Side-chain edits to a minibinder against a MobA-like protein

A proline in a surface loop of the target lay beneath two helices of the starting binder, flanked by a glycine-containing stretch of backbone and a patch of nonpolar side chains. The target was a MobA-like NTP transferase domain-containing protein from Myxococcia, possibly a single domain of it, and the binder was a helical protein of 71 residues. All structures were models, and the effect of each edit on binding was assessed by computation rather than experiment.

Target sequence: MGTSAGTSADVSSDILAGIFVGGASRRMGGHAKGLLRVPGTDERILERLVRLSREQGFTPVLVGDARPYQELSLGVPAIADAEGFRGPLAGLAALLEAAGSKGSLAVACDMPFVSPEALERLSAFAPGASIVAPRRGPDAPWEPLFARYSAPAVLPILRAAAADGVRSFQGLFKRVGPTELPLDAEVTAALEDWDSPADLRG

Starting binder sequence: MSRIYRIQLRVLDQARRTRYANREEAERTYRSLRRQIEFFAPNHFSEEERRELYRRLDEFYEASKEELARR

The predicted pose of the binder on its target:
């Protein structure tokens, strides 16, 4: 009987769900998109992602500069970017260090259409894979902030990549070779562009 | 003292200062915070740190129940 994350008999297969709150629009003046309300509800996107993570049995954390969100009283740890990394991989490094021997998800905080079903598919697909991620076509970039990472498998490769000057998710993904999450209806919906005017009020 | 331990203490402190709508919400928060402590404990908390976190968690929950009972 295996003891990998997700299959442990004591149900300590909990996944660390890293909700990435860093990278408030640097070019757009720093708007905290996780504070926007989900259309048709009073719930903010970040509140919803935390709630859905808990409902799936994950342990949610915020990754990055969580200062814009501190008044929400979400009851989740906020983990700063890892020392010794630059750019977007610093948040991933911090997440993986916190996860220890367990798995983790990285989810962007501006994804209002993520569903419980999409999270379940992401968490369960291809057990044992180092990275599970979708992409919107064979020529499209991987979606690293709707992805699952095995911390034990990925963290050593991430450190080596950073030492070699790699600073992007796509560069990391070239070294690891992700397992592709199929685009079913729920995954496709989760990835839908936030800025579609027909679907949004804010 | 680990960085995660200090972060977890802050989370518990904020939870203690939060006004919950009802007992169900307080209990869900309690279970969530307990799960967080259990998640991080093997890699991030000493035995003494774990005992202190559970002590604070219990204080939070008892305080929440008392406040709700007064309504």
């Amino acid at each position: 009987m295996g003891t990998s994350a997700g299959t442990s008999a004591d149900v300590s297969s909990d996944i660390l769900a890293g909700i990435f709150v860093g990278g408030a629009s640097r070019r757009m003046g720093g708007h905290a998109k996780g504070l926007l309300r989900v259309p048709g509800t009073d719930e903010r996107i970040l509140e919803r992602l935390v709630r859905l993570s808990r409902e799936q049995g994950f342990t949610p954390v915020l990754v990055g500069d969580a200062r814009p969100y501190q008044e929400l009283s979400l009851g989740v740890p906020a983990i700063a970017d890892a020392e010794g990394f630059r750019g977007p991989l610093a948040g991933l490094a911090a997440l993986l260090e916190a996860a220890g021997s367990k798995g983790s998800l990285a989810v962007a905080c501006d994804m209002p259409f993520v569903s419980p079903e999409a999270l379940e598919r992401l968490s369960a697909f291809a057990p044992g894979a180092s990275i599970v991620a979708p992409r919107r076509g064979p020529d499209a970039p991987w979606e690293p902030l709707f992805a699952r990472y095995s911390a034990p498998a990925v963290l050593p490769i991430l450190r080596a990549a950073a030492a070699d000057g790699v600073r992007s998710f796509q560069g990391l993904f070239k070294r690891v070779g992700p397992t592709e999450l199929p685009l079913d209806a729920e995954v496709t919906a989760a990835l839908e562009d936030w800025d579609s005017p027909a679907d949004l009020r804010g | 003292m680990s960085r995660i331990y200090r972060i977890q203490l802050r989370v518990l402190d904020q939870a203690r200062r939060t006004r919950y709508a009802n007992r169900e919400e307080a209990e869900r928060t309690y279970r969530s915070l307990r799960r967080q402590i259990e998640f991080f404990a093997p890699n991030h908390f000493s035995e003494e740190e774990r005992r202190e976190l559970y002590r604070r968690l219990d204080e939070f929950y008892e305080a929440s129940k008392e406040e709700l009972a007064r309504r």

The proline was target P77, contacted by I7 and V11 of the binder's first helix and Q36 of its second. Further along the second helix, F39 and F40 rested against target L16 and its surroundings. Each trial was compared with the baseline, the best design up to that point.

The first trial, Q36S, shortened a second-helix glutamine that hydrogen-bonded to the backbone of target G75 and packed against P77. The variant was predicted to bind far worse. Serine only grazed target T59 and P77, and was probably too short to reach the backbone. A new hydrogen bond from binder R3 to the backbone of target A80 did not compensate.

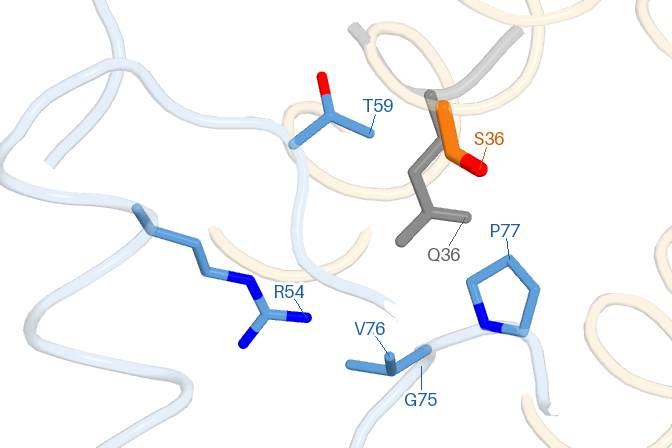
Q36S near target G75 and P77, with the old side chain gray, the new one orange and target residues blue. The close-ups each come from a single predicted structure, whose polar contacts are dashed; the text follows the consensus of the predictions, so the two can differ.

N43D altered a second-helix asparagine that made only glancing contact with target A99, G100 and S101. This edit was predicted to boost binding and entered the baseline. Aspartate formed a salt bridge with target K102, hydrogen-bonded to the side chain and backbone of S101, and packed against G100. A negative charge beside the lysine was the likely advantage. Elsewhere, binder R3 and I4 gained contacts with target A80 and A98 respectively, while binder Q14 lost its hydrogen bond to the backbone of target Q70.

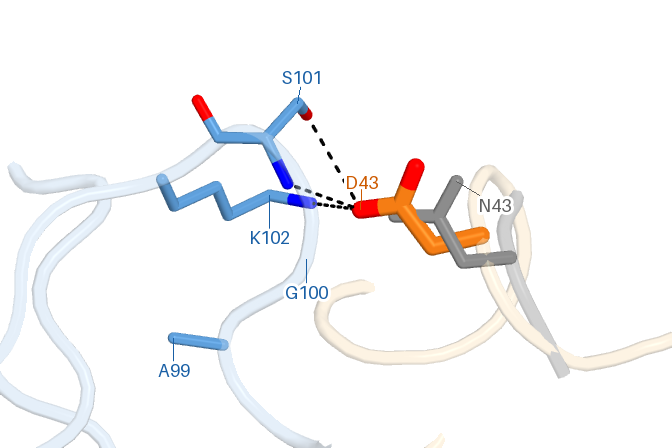
N43D beside target G100, S101 and K102.

S32Q lengthened a second-helix serine that hydrogen-bonded to target R54. Predicted binding was essentially unchanged, and serine stayed. Glutamine packed against the arginine instead, apparently an even trade.

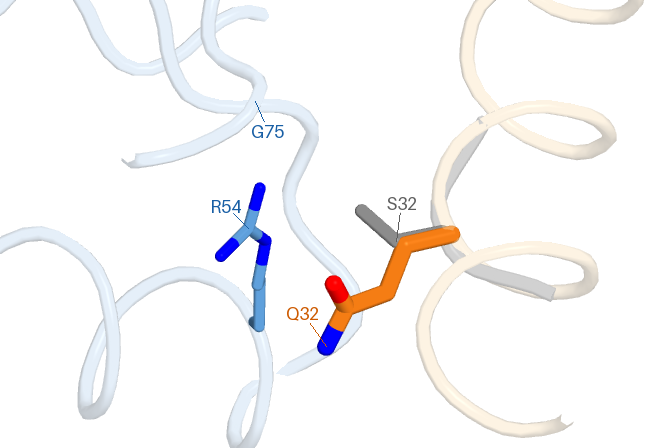
S32Q near target R54 and G75.

S32G removed the same serine's side chain, and with it the hydroxyl that engaged target R54. The design was predicted to bind worse. Glycine made no steady contact, which suggested that some interaction with the arginine was useful, although glycine's tendency to destabilize helices may also have contributed.

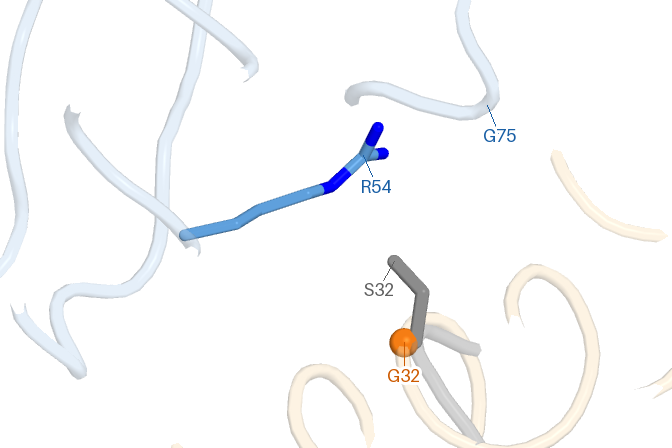
S32G near target R54 and G75.

In the first helix, I7V trimmed an isoleucine that lay against target P77 and I79. The prediction showed no appreciable difference in binding, and the edit was not kept. Valine reached both residues, so the extra carbon of isoleucine seemed dispensable.

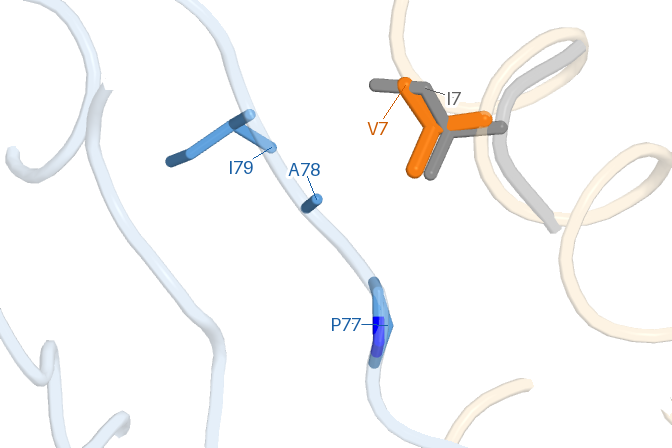
I7V beside target P77, A78 and I79.

R35L+F39Y changed two second-helix residues. R35 had brushed target G57, F58 and T59, whereas F39 packed among D14, I15, L16, T59 and K102 and hydrogen-bonded to K102 through its backbone. Together the edits were predicted to diminish binding severely. The variant could not be placed reliably on the target, so there were no new contacts to interpret, and neither edit could be blamed individually.

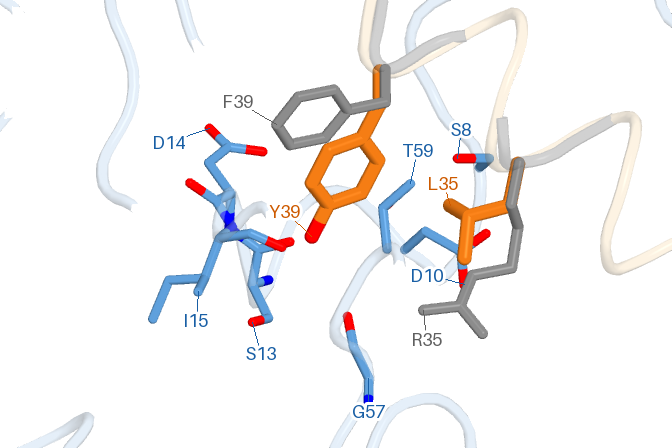
R35L+F39Y overlaid on the baseline pose, near target D14, I15, G57 and T59.

F39Y+H44R paired the same tyrosine with replacement of H44, which packed against target A98 and hydrogen-bonded to the backbone of E97 and A98. This variant was predicted to bind much worse, and its position on the target was also uncertain. The shared tyrosine was a natural suspect, since its hydroxyl would need both room and a polar partner in a closely packed site. It was never tested alone, however, and the loss of histidine could have mattered too.

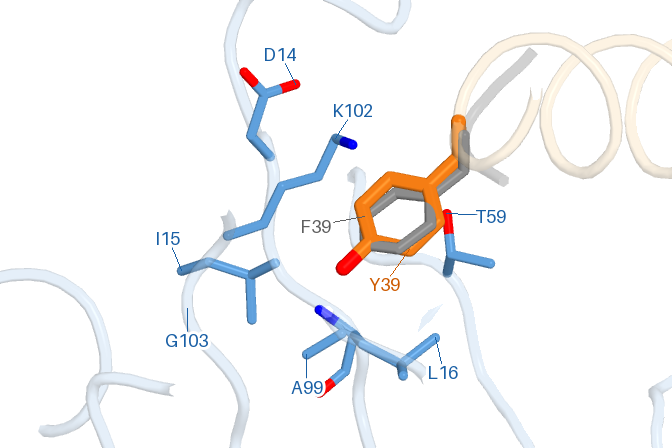
F39Y from F39Y+H44R, overlaid on the baseline pose near target D14, L16, T59 and K102.

F39M changed only the phenylalanine, replacing the ring that lay among target D14, I15, L16, T59 and K102. Predicted binding diminished sharply, and no dependable binding arrangement emerged. Because methionine is also nonpolar, hydrophobicity alone appeared insufficient. Taken with the tyrosine variants, the result suggested a site fitted to a flat, rigid ring without a polar substituent.

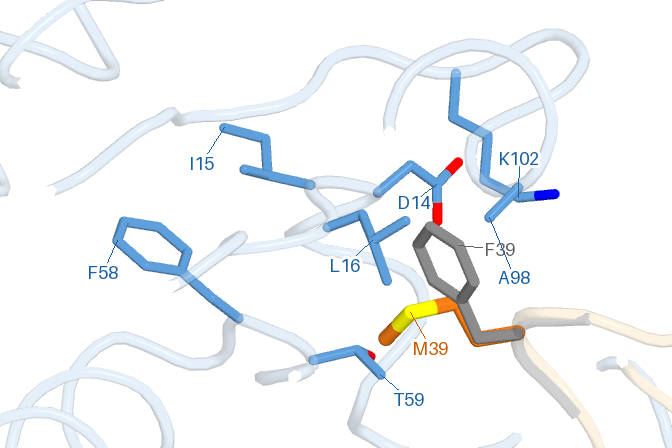
F39M overlaid on the baseline pose, near target I15, L16, T59 and K102.

T29M replaced a second-helix threonine that had no steady contact with the target. The resulting design was predicted to bind better and became the baseline. Methionine packed against target G75, while binder Q14 regained its bond to the backbone of target Q70 and binder S32 packed against target R54. Glycine leaves the backbone uncovered, and a long, flexible nonpolar side chain could plausibly settle onto it where threonine fell short.

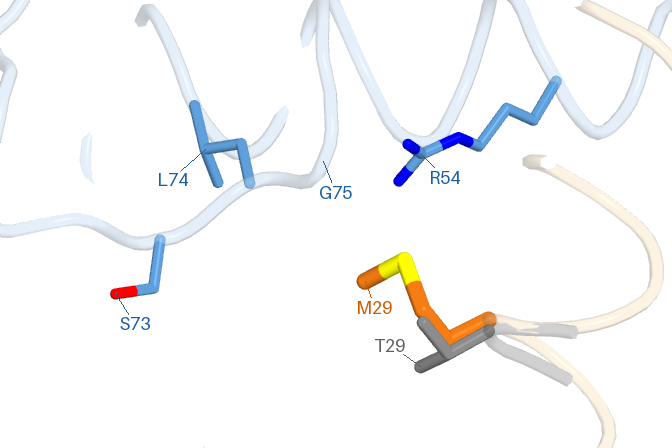
T29M near target S73, L74 and G75.

S32Q was then tried on this baseline, where serine both hydrogen-bonded to and packed against target R54. It left predicted binding about level and was not adopted. Glutamine reproduced both interactions, apparently adding nothing to them.

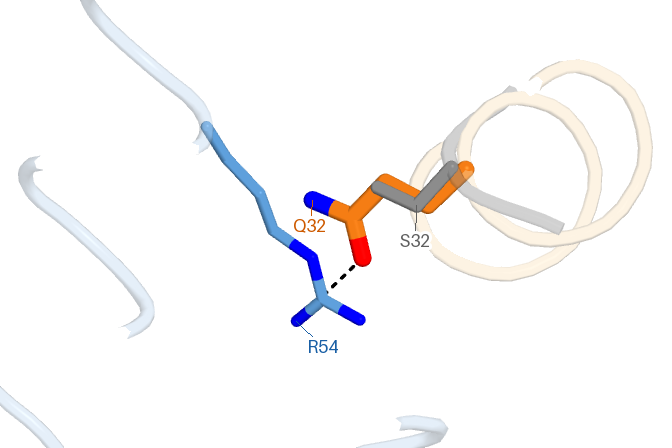
S32Q beside target R54.

I7A+Q36S reduced two side chains around target P77. Binder I7 had packed against P77 and I79, and Q36 had touched P77 while bonding to the backbone of G75. The pair was predicted to boost binding and was carried forward. Alanine retained only the P77 contact, and serine merely skimmed T59 and P77. The gains appeared elsewhere: binder Q14 packed against target S73, M29 against L74 and F40 against V61. Binder D43 lost its packing against target G100 and its bond to the S101 side chain.

Two smaller residues may have let the helices settle closer to the target. Yet Q36S alone had been predicted to diminish binding greatly in the starting design, and I7A was never tested alone. The reversal could therefore have reflected the alanine, the combination, or the N43D and T29M edits acquired in between.

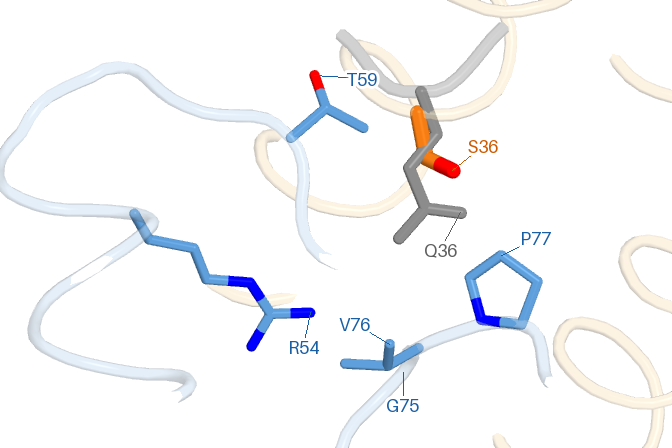
Q36S from I7A+Q36S, near target T59, G75 and P77.

S32Q+E67A combined replacement of the serine at target R54 with an edit to a third-helix glutamate that had no steady target contact. Binding was predicted to be much the same, and the baseline stood. Glutamine kept the hydrogen bond and packing with R54, while alanine likewise stayed clear of the target.

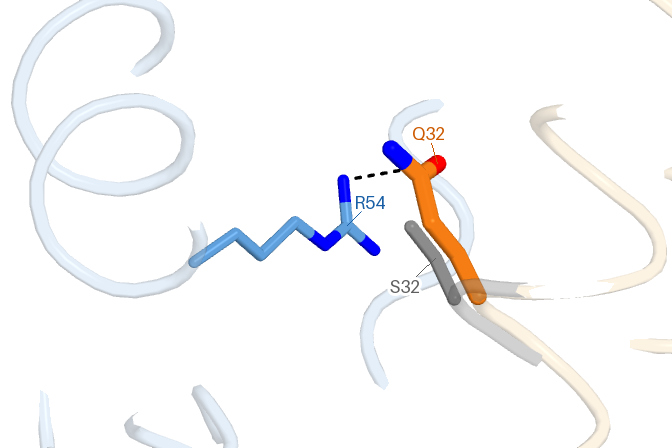
S32Q from S32Q+E67A, beside target R54.

S32Q was also tested alone on this baseline, replacing the serine that bonded to and lay against target R54. Predicted binding neither rose nor fell appreciably, so serine remained. Both contacts persisted, consistent with a position that accepted either neutral polar side chain.

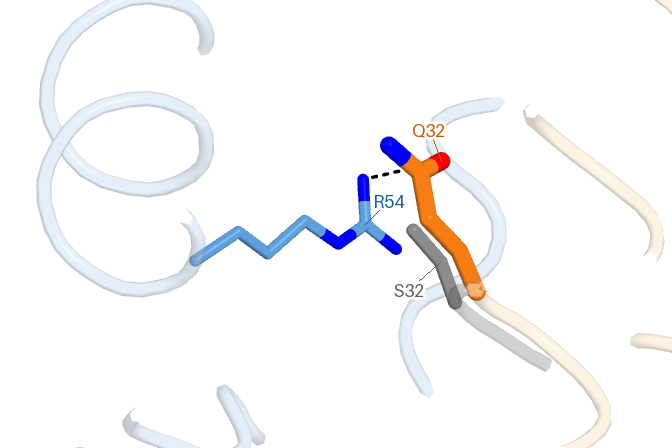
S32Q alone, beside target R54.

R3P+S32Q joined that edit at the R54 contact to replacement of binder R3, a first-helix arginine that hydrogen-bonded to the backbone of target A80 and D81. The variant was predicted to bind about as well as the baseline and was not retained. Proline made no steady contact, and glutamine maintained the interactions with R54. Binder D43 recovered its bond to target S101, while F40 lost contact with target V61. Since S32Q alone had been neutral, the arginine's bonds probably contributed little, as is common for flexible side chains at an interface edge.

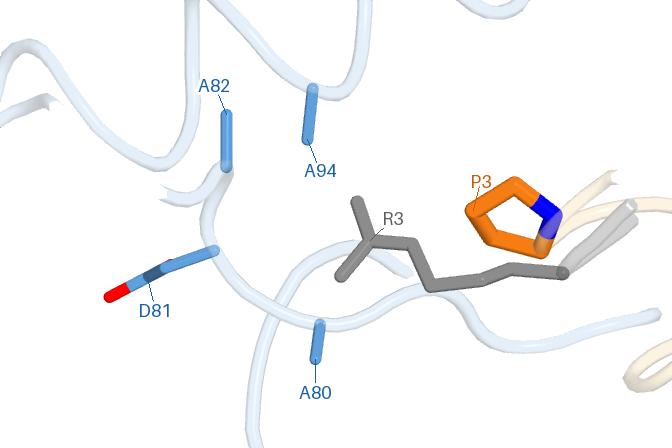
R3P from R3P+S32Q, near target A80, D81 and A82.

Q8M replaced a first-helix glutamine that packed against target P77. The edit was predicted to have little effect on binding and was set aside. Methionine touched the same proline, and binder F40 lost its contact with target V61. A more nonpolar side chain here seemed to offer no net advantage.

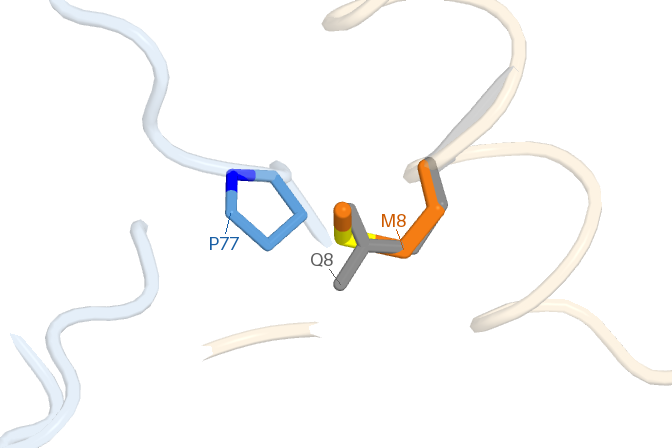
Q8M beside target P77.

M29T restored threonine in place of the methionine lying against target L74 and G75. The reversion was predicted to diminish binding, so methionine was kept. Threonine scarcely reached G75, binder A7 lost contact with target P77, and binder Q14 lost its bond and packing with target S73. The long side chain thus seemed to help seat the first helix as well as supplying contacts of its own.

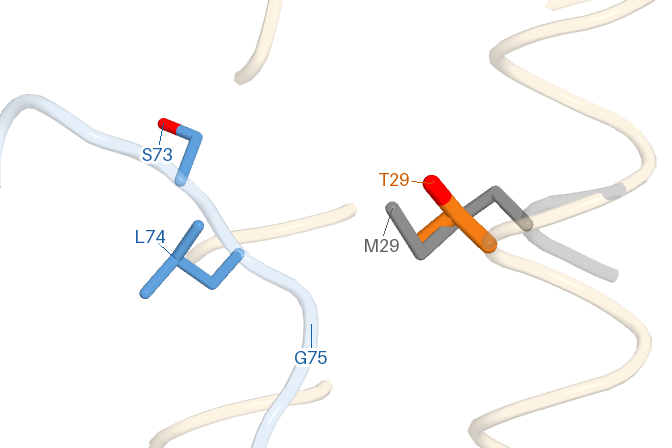
M29T near target S73, L74 and G75.

The best design overall carried I7A+T29M+Q36S+N43D. It was predicted to bind far better than the starting design, and its interface was modelled with confidence.

Final binder sequence: MSRIYRAQLRVLDQARRTRYANREEAERMYRSLRRSIEFFAPDHFSEEERRELYRRLDEFYEASKEELARR

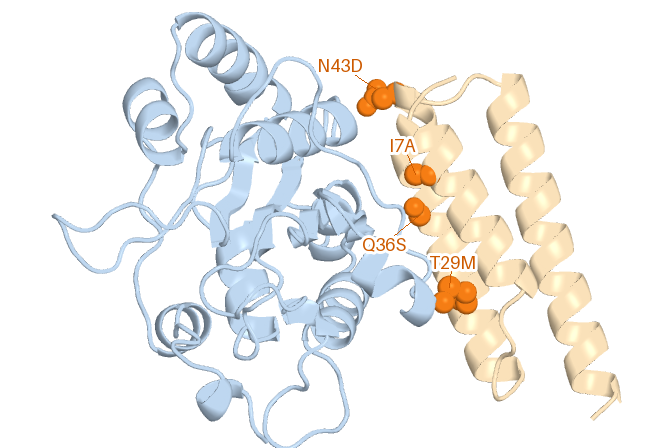
The final complex, with the target pale blue, the binder pale orange and side chains that differ from the start shown as orange spheres.

For this target, the predictions favored phenylalanine at binder position 39, set among target D14, I15, L16, T59 and K102. They also favored an acidic residue at position 43 facing target K102, a long nonpolar side chain such as methionine at 29 over L74 and G75, and serine or glutamine at 32 against R54. Binder V11 on target G75 and P77, F40 on L16, V61 and A98, and H44 on A98 also formed part of the modelled interface, although none was varied alone. Around target P77, small residues at binder positions 7 and 36 were favored as a pair, in a design already carrying M29 and D43. Positions 3, 8 and 67 appeared tolerant of the edits tried. The predictions argued against methionine or, less certainly, tyrosine at 39, glycine at 32, threonine at 29, and shortening Q36 without accompanying changes.